# Editing an antibody Fv against a Chlorobium DUF2188 protein

The target was a DUF2188 domain-containing protein from Chlorobium: MKIKQDRTVYVREDGLWVNQLNMDPWTATHHATQNDALFAAREMLKTDGGGELTLLSADGAVEFQEMVCP

The starting antibody Fv, numbered sequentially along each chain, was: VH: QVQLVQSGAEVKKPGASVKVSCKASGYNSLLFVDNWMRQAPGQGLEWMGWIQLIGGYTKYADKFQGRVTFTLDTSISTAYMELSRLRSDDTAVYYCARGNMRNWALAYWGQGTLVTVSS VL: DVVMTQSPLSLPVTLGQPASISCRSSQSLYDEYDGNLLHWYLQKPGQSPQLLIYKASNRASGVPDRFSGSGSGTDFTLKISRVEAEDVGVYYCMQVRQLPYTFGQGTKLEIK

Predicted starting complex, target first:
Amino acid sequence: MKIKQDRTVYVREDGLWVNQLNMDPWTATHHATQNDALFAAREMLKTDGGGELTLLSADGAVEFQEMVCP
Amino acid sequence: QVQLVQSGAEVKKPGASVKVSCKASGYNSLLFVDNWMRQAPGQGLEWMGWIQLIGGYTKYADKFQGRVTFTLDTSISTAYMELSRLRSDDTAVYYCARGNMRNWALAYWGQGTLVTVSS
Amino acid sequence: DVVMTQSPLSLPVTLGQPASISCRSSQSLYDEYDGNLLHWYLQKPGQSPQLLIYKASNRASGVPDRFSGSGSGTDFTLKISRVEAEDVGVYYCMQVRQLPYTFGQGTKLEIK
């Protein structure tokens, strides 16, 4: 079974964008913009062997999901 | 605007398992994280772990690792906590509580489920 | 594990008087991005806990302004400016800075 590297990008109430590792949410990176958070998430997934990236809207619904390949 | 309703009280013998349900209604978000706590009679609160609504990822406190399992049934908006190999010191009120990944504050709590383990 | 220590454990108070509850952590609860990851809950007799204060100083929705939280790092305080009968119960602090999440022992507030 593949070790899960899945990441979620979402925005905090203060406007800061989070790139979260779902298996360990406290190892997140923080970014001023959505695009910066998405870029970081994709780069980390490419480096870490691939996985699913989910972007959530401010109300917690899925905007999109994509599989990022190494 | 989120309500959590738990299953009813249970009486179990040592060695058995118990599965407590926690049904959510109202607003929903994949940013939610459902936490499980317990409170032995006359004692304080003890965190058991959480399950993320996104992906069903779990964390368990080390004390419960190997004996507890959290699951979700998203089709009925219900979280479950199953605790196995029960012993008398597992007698407690078990709570589900819902927070979110933004601040982890537990803004919504179920009513609690008393589990009594006795021979 | 982060140990949370509350004092006092029992707090008898005369109606209308102020009350103060201390919570100390064995490690700093400050996070660069999230601030102080310390929450306060009240468990009234026979009820589930309810959130009072999140991130050390923010009142939860519906919580009267006589409740306030302060502190940073390892030392935190919950204050009630004038105690009312409905404030009776057990107060818990909870840290969410580091897994496993941990609670203080509780402070039982009662009217004397």
């Amino acid at each position: 079974m593949k070790i899960k590297q899945d990441r979620t990008v979402y925005v905090r109430e203060d406007g800061l964008w989070v790139n979260q590792l779902n298996m360990d949410p406290w190892t997140a990176t923080h970014h001023a913009t959505q695009n910066d958070a998405l870029f970081a998430a994709r780069e980390m997934l490419k480096t870490d062997g691939g996985g699913e990236l989910t972007l959530l809207s401010a109300d917690g619904a899925v905007e999109f999901q994509e599989m990022v390949c190494p | 605007q989120v309500q959590l309703v738990q299953s009813g009280a249970e009486v179990k013998k040592p060695g058995a398992s118990v599965k407590v349900s926690c049904k959510a209604s109202g607003y929903n978000s994949l940013l939610f994280v459902d936490n499980w706590m317990r409170q032995a009679p006359g004692q304080g609160l003890e965190w058991m772990g959480w399950i993320q609504l996104i992906g069903g990822y779990t964390k368990y406190a080390d004390k419960f690792q190997g004996r507890v399992t959290f699951t979700l049934d998203t089709s009925i908006s219900t979280a479950y906590m199953e605790l196995s190999r029960l012993r008398s010191d597992d007698t407690a009120v078990y709570y589900c509580a819902r927070g979110n990944m933004r601040n982890w504050a537990l803004a919504y709590w179920g009513q609690g489920t008393l589990v009594t383990v006795s021979s | 594990d982060v140990v949370m220590t509350q004092s006092p454990l029992s707090l008898p108070v005369t109606l209308g008087q102020p009350a103060s509850i201390s919570c100390r952590s064995s490690q700093s609860l400050y996070d660069e991005y999230d601030g102080n990851l310390l929450h306060w809950y009240l468990q009234k007799p026979g009820q589930s806990p309810q959130l009072l204060i999140y991130k050390a100083s923010n009142r939860a929705s519906g919580v009267p302004d006589r409740f306030s939280g302060s502190g940073s790092g390892t030392d935190f305080t919950l204050k009630i400016s004038r105690v009312e009968a409905e404030d009776v119960g057990v107060y818990y602090c909870m840290q969410v800075r580091q897994l496993p999440y941990t609670f203080g022992q509780g402070t039982k507030l009662e009217i004397k």

All structures and binding effects described here were predicted by computation rather than measured.

## Trial 1: Light-chain 96

Light-chain valine 96, which only grazed target Trp26, was changed to isoleucine. Predicted affinity improved over the starting design, and this variant became the reference, the best design so far and the basis for further edits.

Ile96 also only grazed Trp26. The benefit may have been indirect, since contacts shifted elsewhere, including new packing of heavy-chain Met101 against target Tyr10.

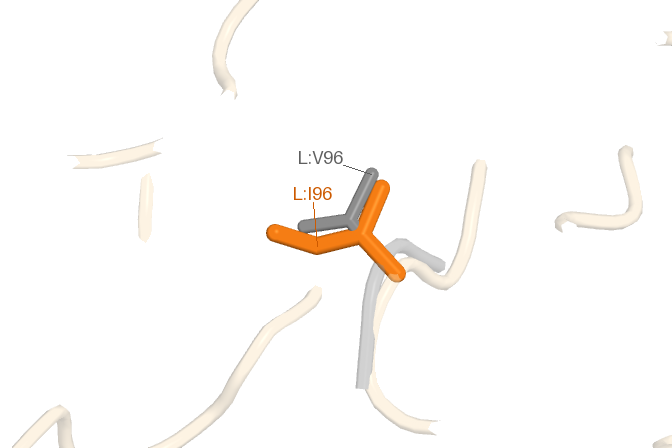
Light-chain valine 96 to isoleucine, with the old side chain gray and the new one orange; target residues, otherwise blue, are too distant to appear. In every panel, a dashed line is a polar contact in that particular model; the discussion ignores those that don't recur across predictions.

## Trial 2: Light-chain 34

Light-chain aspartate 34, which formed a salt bridge with target Arg12, became threonine. Carrying this edit, the binder was predicted to bind far worse than the reference.

Neutral Thr34 scarcely reached Arg12, suggesting that the charge pairing mattered in this version of the interface.

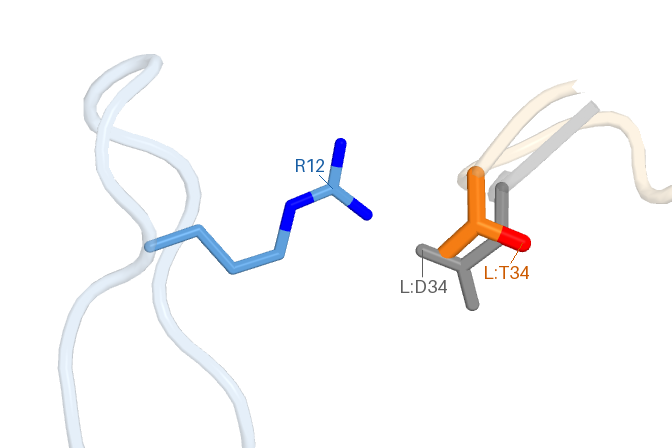
Light-chain aspartate 34 to threonine, beside target Arg12.

## Trial 3: Heavy-chain 59 and light-chain 33

The edits were heavy-chain lysine 59 to phenylalanine and light-chain tyrosine 33 to glutamine. Lys59 had hydrogen-bonded to the backbone of target Met23; Tyr33 had rested against target His30 and bonded through its own backbone to target Arg12. The pair was flagged as probably far looser than the reference.

The complex could not be modelled reliably, so contacts offered no explanation and neither edit could be singled out.

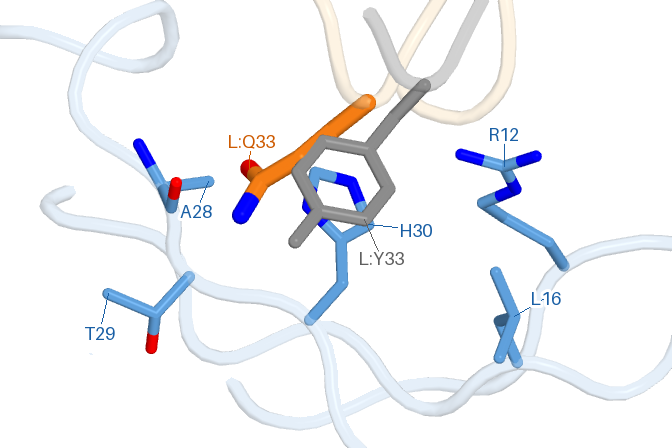
Light-chain tyrosine 33 to glutamine, with target Arg12, Leu16 and His30.

## Trial 4: Light-chain 34

Light-chain aspartate 34, the salt-bridge partner of target Arg12, became glutamine. This edit tended to worsen predicted binding.

Gln34 only brushed target Arg12 and His30. Like threonine, a neutral amide apparently could not replace the charge in this setting.

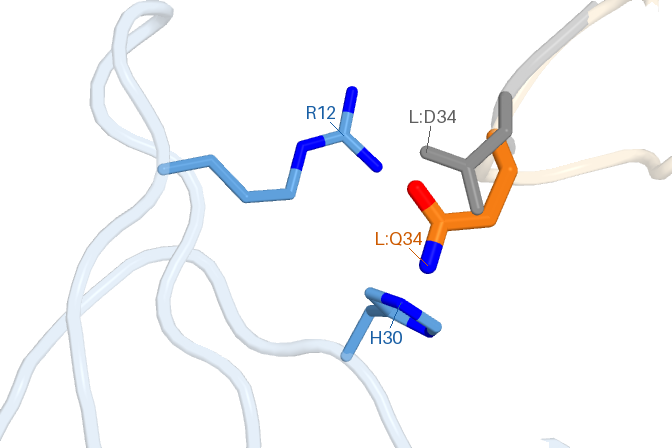
Light-chain aspartate 34 to glutamine, near target Arg12 and His30.

## Trial 5: Heavy-chain 55

Heavy-chain glycine 55, which had no consistent target contact, became tyrosine. Computed affinity stayed about level with the reference, and the edit was not kept.

Tyr55 lay against target Asp6, Asn22 and Glu52 and hydrogen-bonded to Glu52 and Thr54. The cost of burying polar groups or losing glycine's backbone freedom may have offset these contacts.

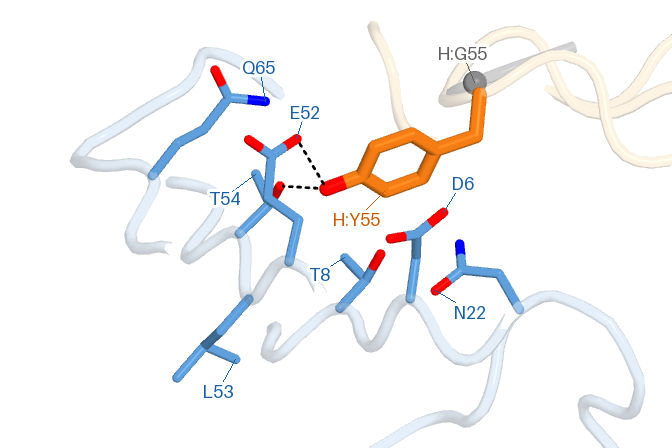
Heavy-chain glycine 55 to tyrosine, among target Asp6, Asn22, Glu52 and Thr54.

## Trial 6: Heavy-chain 56 and 57

The heavy-chain edits were glycine 56 to glutamine and tyrosine 57 to phenylalanine. Gly56 had no lasting contact, whereas Tyr57 hydrogen-bonded to target Asp6 and leaned on Asn22 and Met23. With both edits, the binder was expected to bind worse than the reference.

Gln56 found no partner. Phe57 touched target Lys4, Asp6, Asn22 and Met23 but lacked the hydroxyl for the hydrogen bond, a plausible cause that this pair could not isolate.

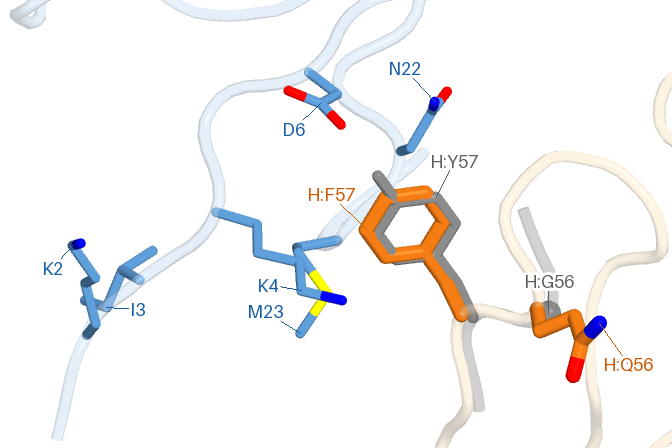
Heavy-chain glycine 56 to glutamine and tyrosine 57 to phenylalanine, with target Lys4, Asp6, Asn22 and Met23.

## Trial 7: Heavy-chain 29 and 30

Heavy-chain serine 29 became lysine, and leucine 30 became isoleucine. Ser29 had hydrogen-bonded to the backbone of target Asp59; Leu30 had packed against target Leu56 and bonded backbone to backbone with Gly60. Prediction marked the pair as probably far looser than the reference.

No dependable binding arrangement emerged, leaving the cause unresolved.

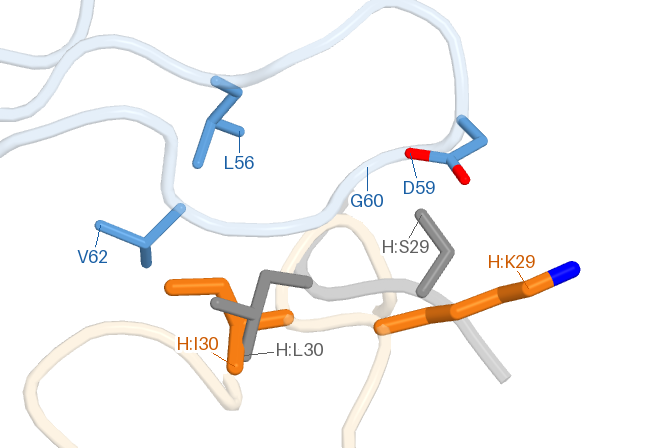
Heavy-chain serine 29 to lysine and leucine 30 to isoleucine, with target Leu56, Asp59 and Gly60.

## Trial 8: Heavy-chain 55

Heavy-chain glycine 55, still without a steady partner, became tryptophan. The edit tended to leave predicted binding alone and was not kept.

Trp55 hydrogen-bonded to target Thr8 and covered Asn22 and Thr54, while heavy-chain Ser29, Leu30 and Gln52 lost contacts. As with tyrosine, gains and costs seemed to cancel.

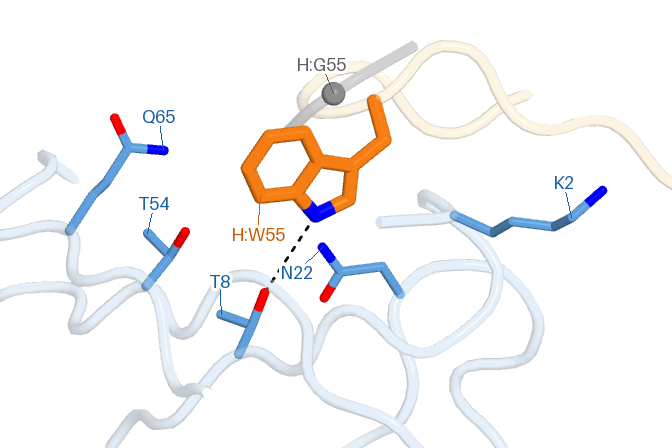
Heavy-chain glycine 55 to tryptophan, near target Thr8, Asn22 and Thr54.

## Trial 9: Heavy-chain 29 and 31

Heavy-chain serine 29, bonded to the backbone of target Asp59, became asparagine. Heavy-chain leucine 31, nestled against target Tyr10, Leu56 and Gly60, became isoleucine. Predicted affinity fell far below the reference.

Asn29 kept the bond, but Ile31 no longer reached Tyr10, and heavy-chain Leu30 lost its Leu56 packing and Gly60 bond. Isoleucine branches closer to the backbone and may have displaced the loop, though either edit could have been responsible.

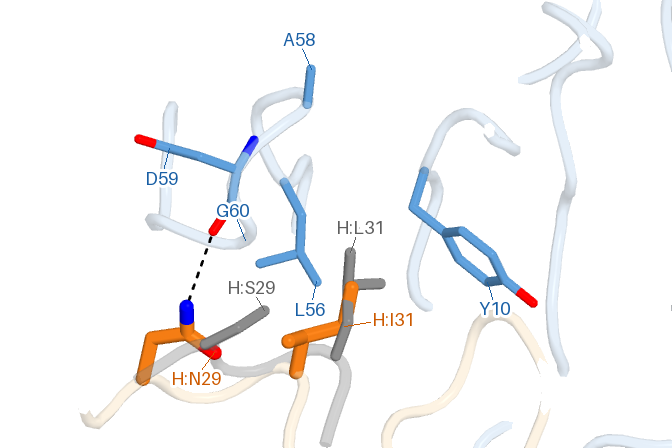
Heavy-chain serine 29 to asparagine and leucine 31 to isoleucine, with target Tyr10, Leu56, Asp59 and Gly60.

## Trial 10: Heavy-chain 102 and light-chain 34

The edits were heavy-chain arginine 102 to tryptophan and light-chain aspartate 34 to threonine. Arg102 had lain against target Tyr10 and Arg12 and hydrogen-bonded to the backbones of Val11 and Ala58; Asp34 had paired with Arg12. Carrying both, the binder was predicted to bind far better and became the reference.

Trp102 packed against Tyr10 and Arg12 without those hydrogen bonds, while Thr34 grazed target Arg12 and Trp26. Since threonine alone had been harmful in trial 2, the gain pointed to tryptophan. It probably offered a broad packing surface and removed a positive charge beside Arg12, perhaps making the salt bridge dispensable.

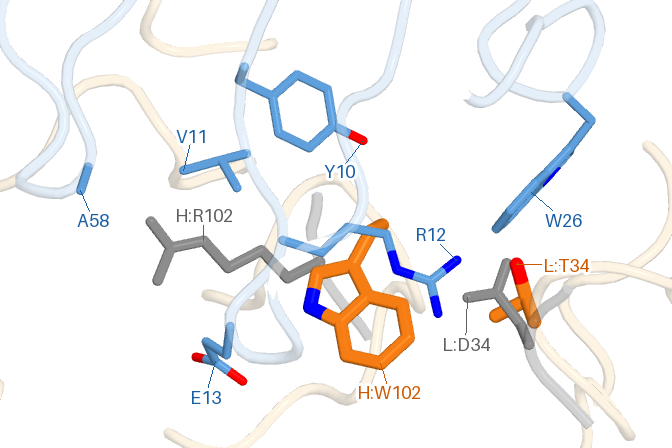
Heavy-chain arginine 102 to tryptophan and light-chain aspartate 34 to threonine, with target Tyr10, Arg12 and Trp26.

## Trial 11: Heavy-chain 50 and 101

Heavy-chain tryptophan 50, resting on target Pro25, became histidine, and heavy-chain methionine 101, resting on target Tyr10, became tryptophan. The combination was flagged as probably far looser than the reference.

His50 lost hold of Pro25. Trp101 contacted target Thr8, Tyr10 and Gln20, but heavy-chain Trp102 came away from Tyr10. Lost proline packing and crowding near Tyr10 were both possible causes.

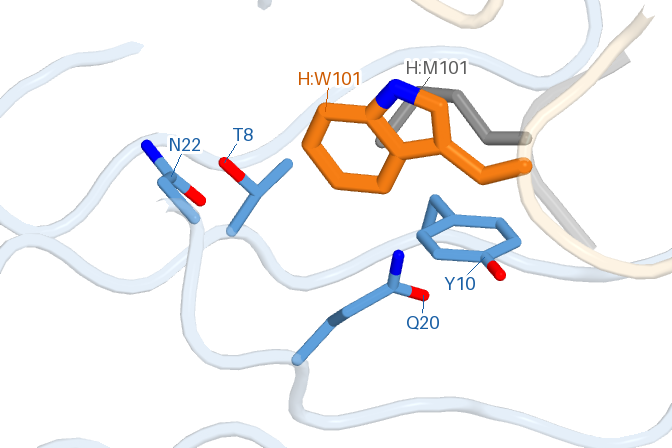
Heavy-chain methionine 101 to tryptophan, with target Thr8, Tyr10 and Gln20.

## Trial 12: Heavy-chain 105 and light-chain 34

Heavy-chain alanine 105, which had no regular target contact, became lysine. Light-chain threonine 34, grazing target Arg12 and Trp26, returned to aspartate. Together these edits tended to worsen modelled binding.

Asp34 restored the Arg12 salt bridge, but Lys105 found no target partner and heavy-chain Trp104 lost its packing on target Pro25. Lysine may have disturbed that loop, or aspartate may no longer have helped.

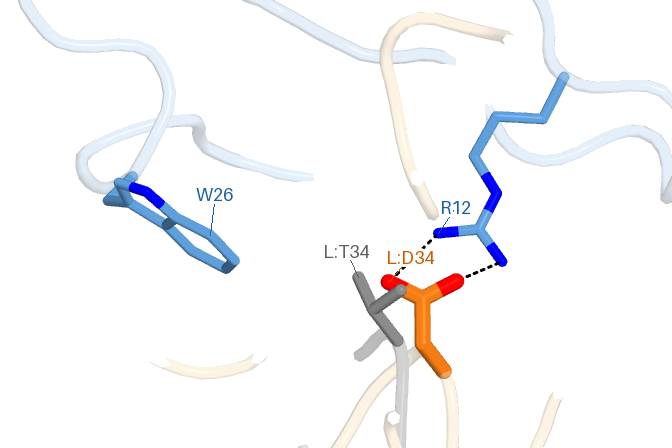
Light-chain threonine 34 to aspartate, near target Arg12 and Trp26.

## Trial 13: Heavy-chain 57

Heavy-chain tyrosine 57 became phenylalanine. Tyr57 had packed against target Asp6, Asn22 and Met23, hydrogen-bonding to Asp6 and Asn22. Computed affinity diminished relative to the reference.

Phe57 lay against target Lys2, Asn22 and Met23 without those bonds. This lone edit supported the inference from trial 6 that the hydroxyl mattered on this polar patch.

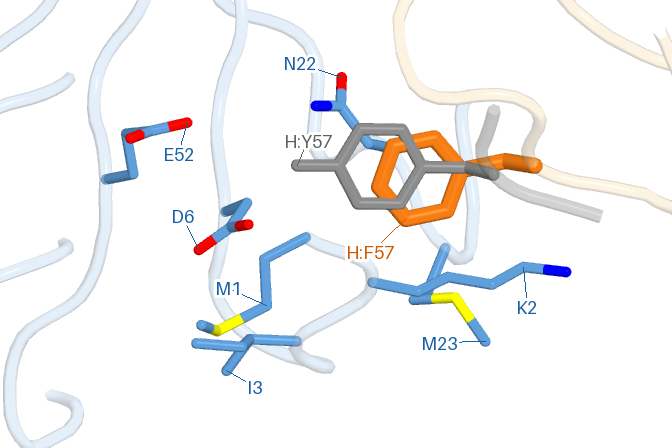
Heavy-chain tyrosine 57 to phenylalanine, among target Lys2, Asp6, Asn22 and Met23.

## Trial 14: Heavy-chain 101

Heavy-chain methionine 101, in contact with target Tyr10, became tryptophan. With this edit alone, the binder was predicted to bind far worse than the reference.

Trp101 again touched target Thr8, Tyr10 and Gln20, while light-chain Ile96 lost its backbone hydrogen bond to target Trp26. The rigid ring probably fitted less well than flexible methionine, which could account for much of the loss in trial 11.

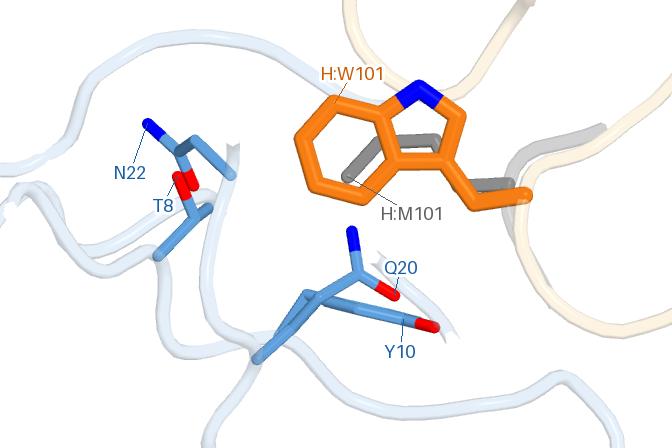
Heavy-chain methionine 101 to tryptophan, beside target Thr8, Tyr10, Gln20 and Asn22.

## Trial 15: Light-chain 37

Light-chain leucine 37, which leaned on target Trp26, became isoleucine. Prediction marked it as probably indistinguishable from the reference, and leucine stayed.

Ile37 kept the contact, suggesting that either hydrophobic shape served here.

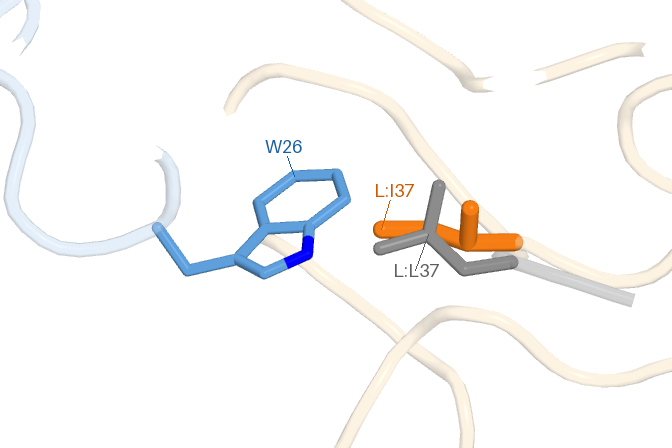
Light-chain leucine 37 to isoleucine, beside target Trp26.

## Trial 16: Light-chain 34

Light-chain threonine 34, in faint contact with target Arg12 and Trp26, became asparagine. The edit tended to improve predicted binding and entered the reference.

Asn34 settled against Trp26, as did heavy-chain Trp104, although light-chain Tyr101 lost its hydrogen bond there. With heavy-chain Trp102 covering Arg12, a short, flat amide against Trp26 was apparently a good use of this position.

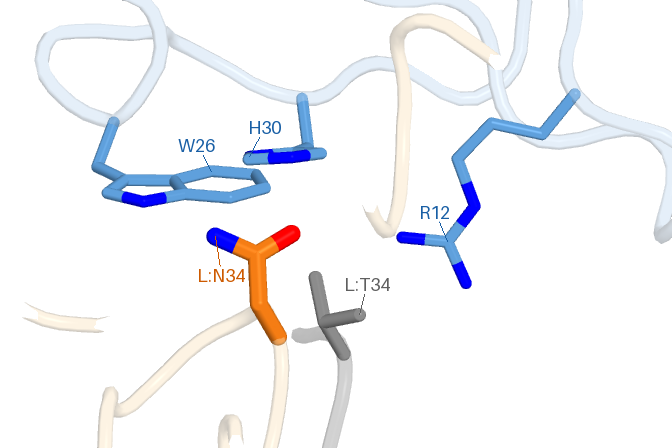
Light-chain threonine 34 to asparagine, with target Arg12, Trp26 and His30.

## Trial 17: Heavy-chain 101 and light-chain 34

The edits were heavy-chain methionine 101 to tryptophan and light-chain asparagine 34 to aspartate. Met101 had touched target Thr8 and Tyr10 and bonded through its backbone to Gln20; Asn34 had rested on target Trp26. Predicted affinity dropped far below the reference.

Trp101 contacted the same residues without the backbone bond, and Asp34 traded Trp26 for the salt bridge to target Arg12. Given trial 14, tryptophan was the likely main cause; aspartate's own effect remained unknown.

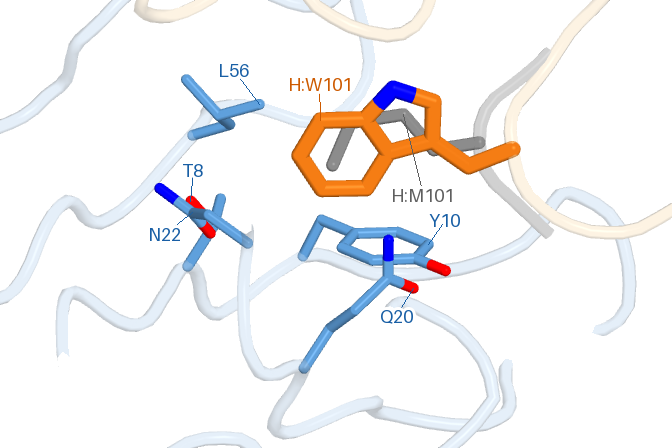
Heavy-chain methionine 101 to tryptophan, near target Thr8, Tyr10, Gln20 and Leu56.

## What the predictions favored

The best design came from trial 16 and was predicted to bind far better than the start. It carried heavy-chain arginine 102 to tryptophan, light-chain aspartate 34 to asparagine and light-chain valine 96 to isoleucine.

Its sequence was: VH: QVQLVQSGAEVKKPGASVKVSCKASGYNSLLFVDNWMRQAPGQGLEWMGWIQLIGGYTKYADKFQGRVTFTLDTSISTAYMELSRLRSDDTAVYYCARGNMWNWALAYWGQGTLVTVSS VL: DVVMTQSPLSLPVTLGQPASISCRSSQSLYDEYNGNLLHWYLQKPGQSPQLLIYKASNRASGVPDRFSGSGSGTDFTLKISRVEAEDVGVYYCMQIRQLPYTFGQGTKLEIK

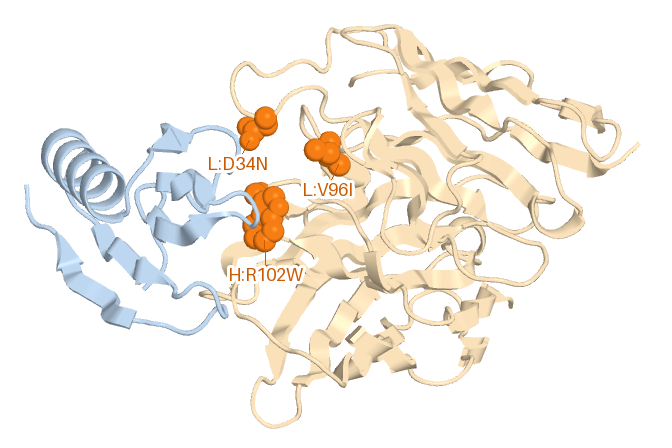
The final complex, with the target pale blue, the binder pale orange and side chains that differ from the start as orange spheres.

Around target Tyr10 and Arg12, the predictions favored tryptophan over arginine at heavy-chain 102, beside a flexible methionine at 101. Target Pro25 was met by aromatic heavy-chain Trp50 and Trp104. Target Trp26 favored light-chain Ile96, with leucine or isoleucine at 37. Light-chain 34 depended on context: aspartate did best alongside heavy-chain Arg102, while asparagine surpassed threonine alongside Trp102.

Elsewhere, the predictions favored the hydroxyl of heavy-chain Tyr57 facing target Asp6. Heavy-chain Leu30 and Leu31 seemed best left against target Leu56 and Gly60, although they were tested only in paired edits.

The predictions argued against tryptophan at heavy-chain 101, phenylalanine at heavy-chain 57, and removing the Arg12 salt bridge while heavy-chain 102 remained arginine. Large aromatic rings at heavy-chain 55 added contacts but no predicted affinity.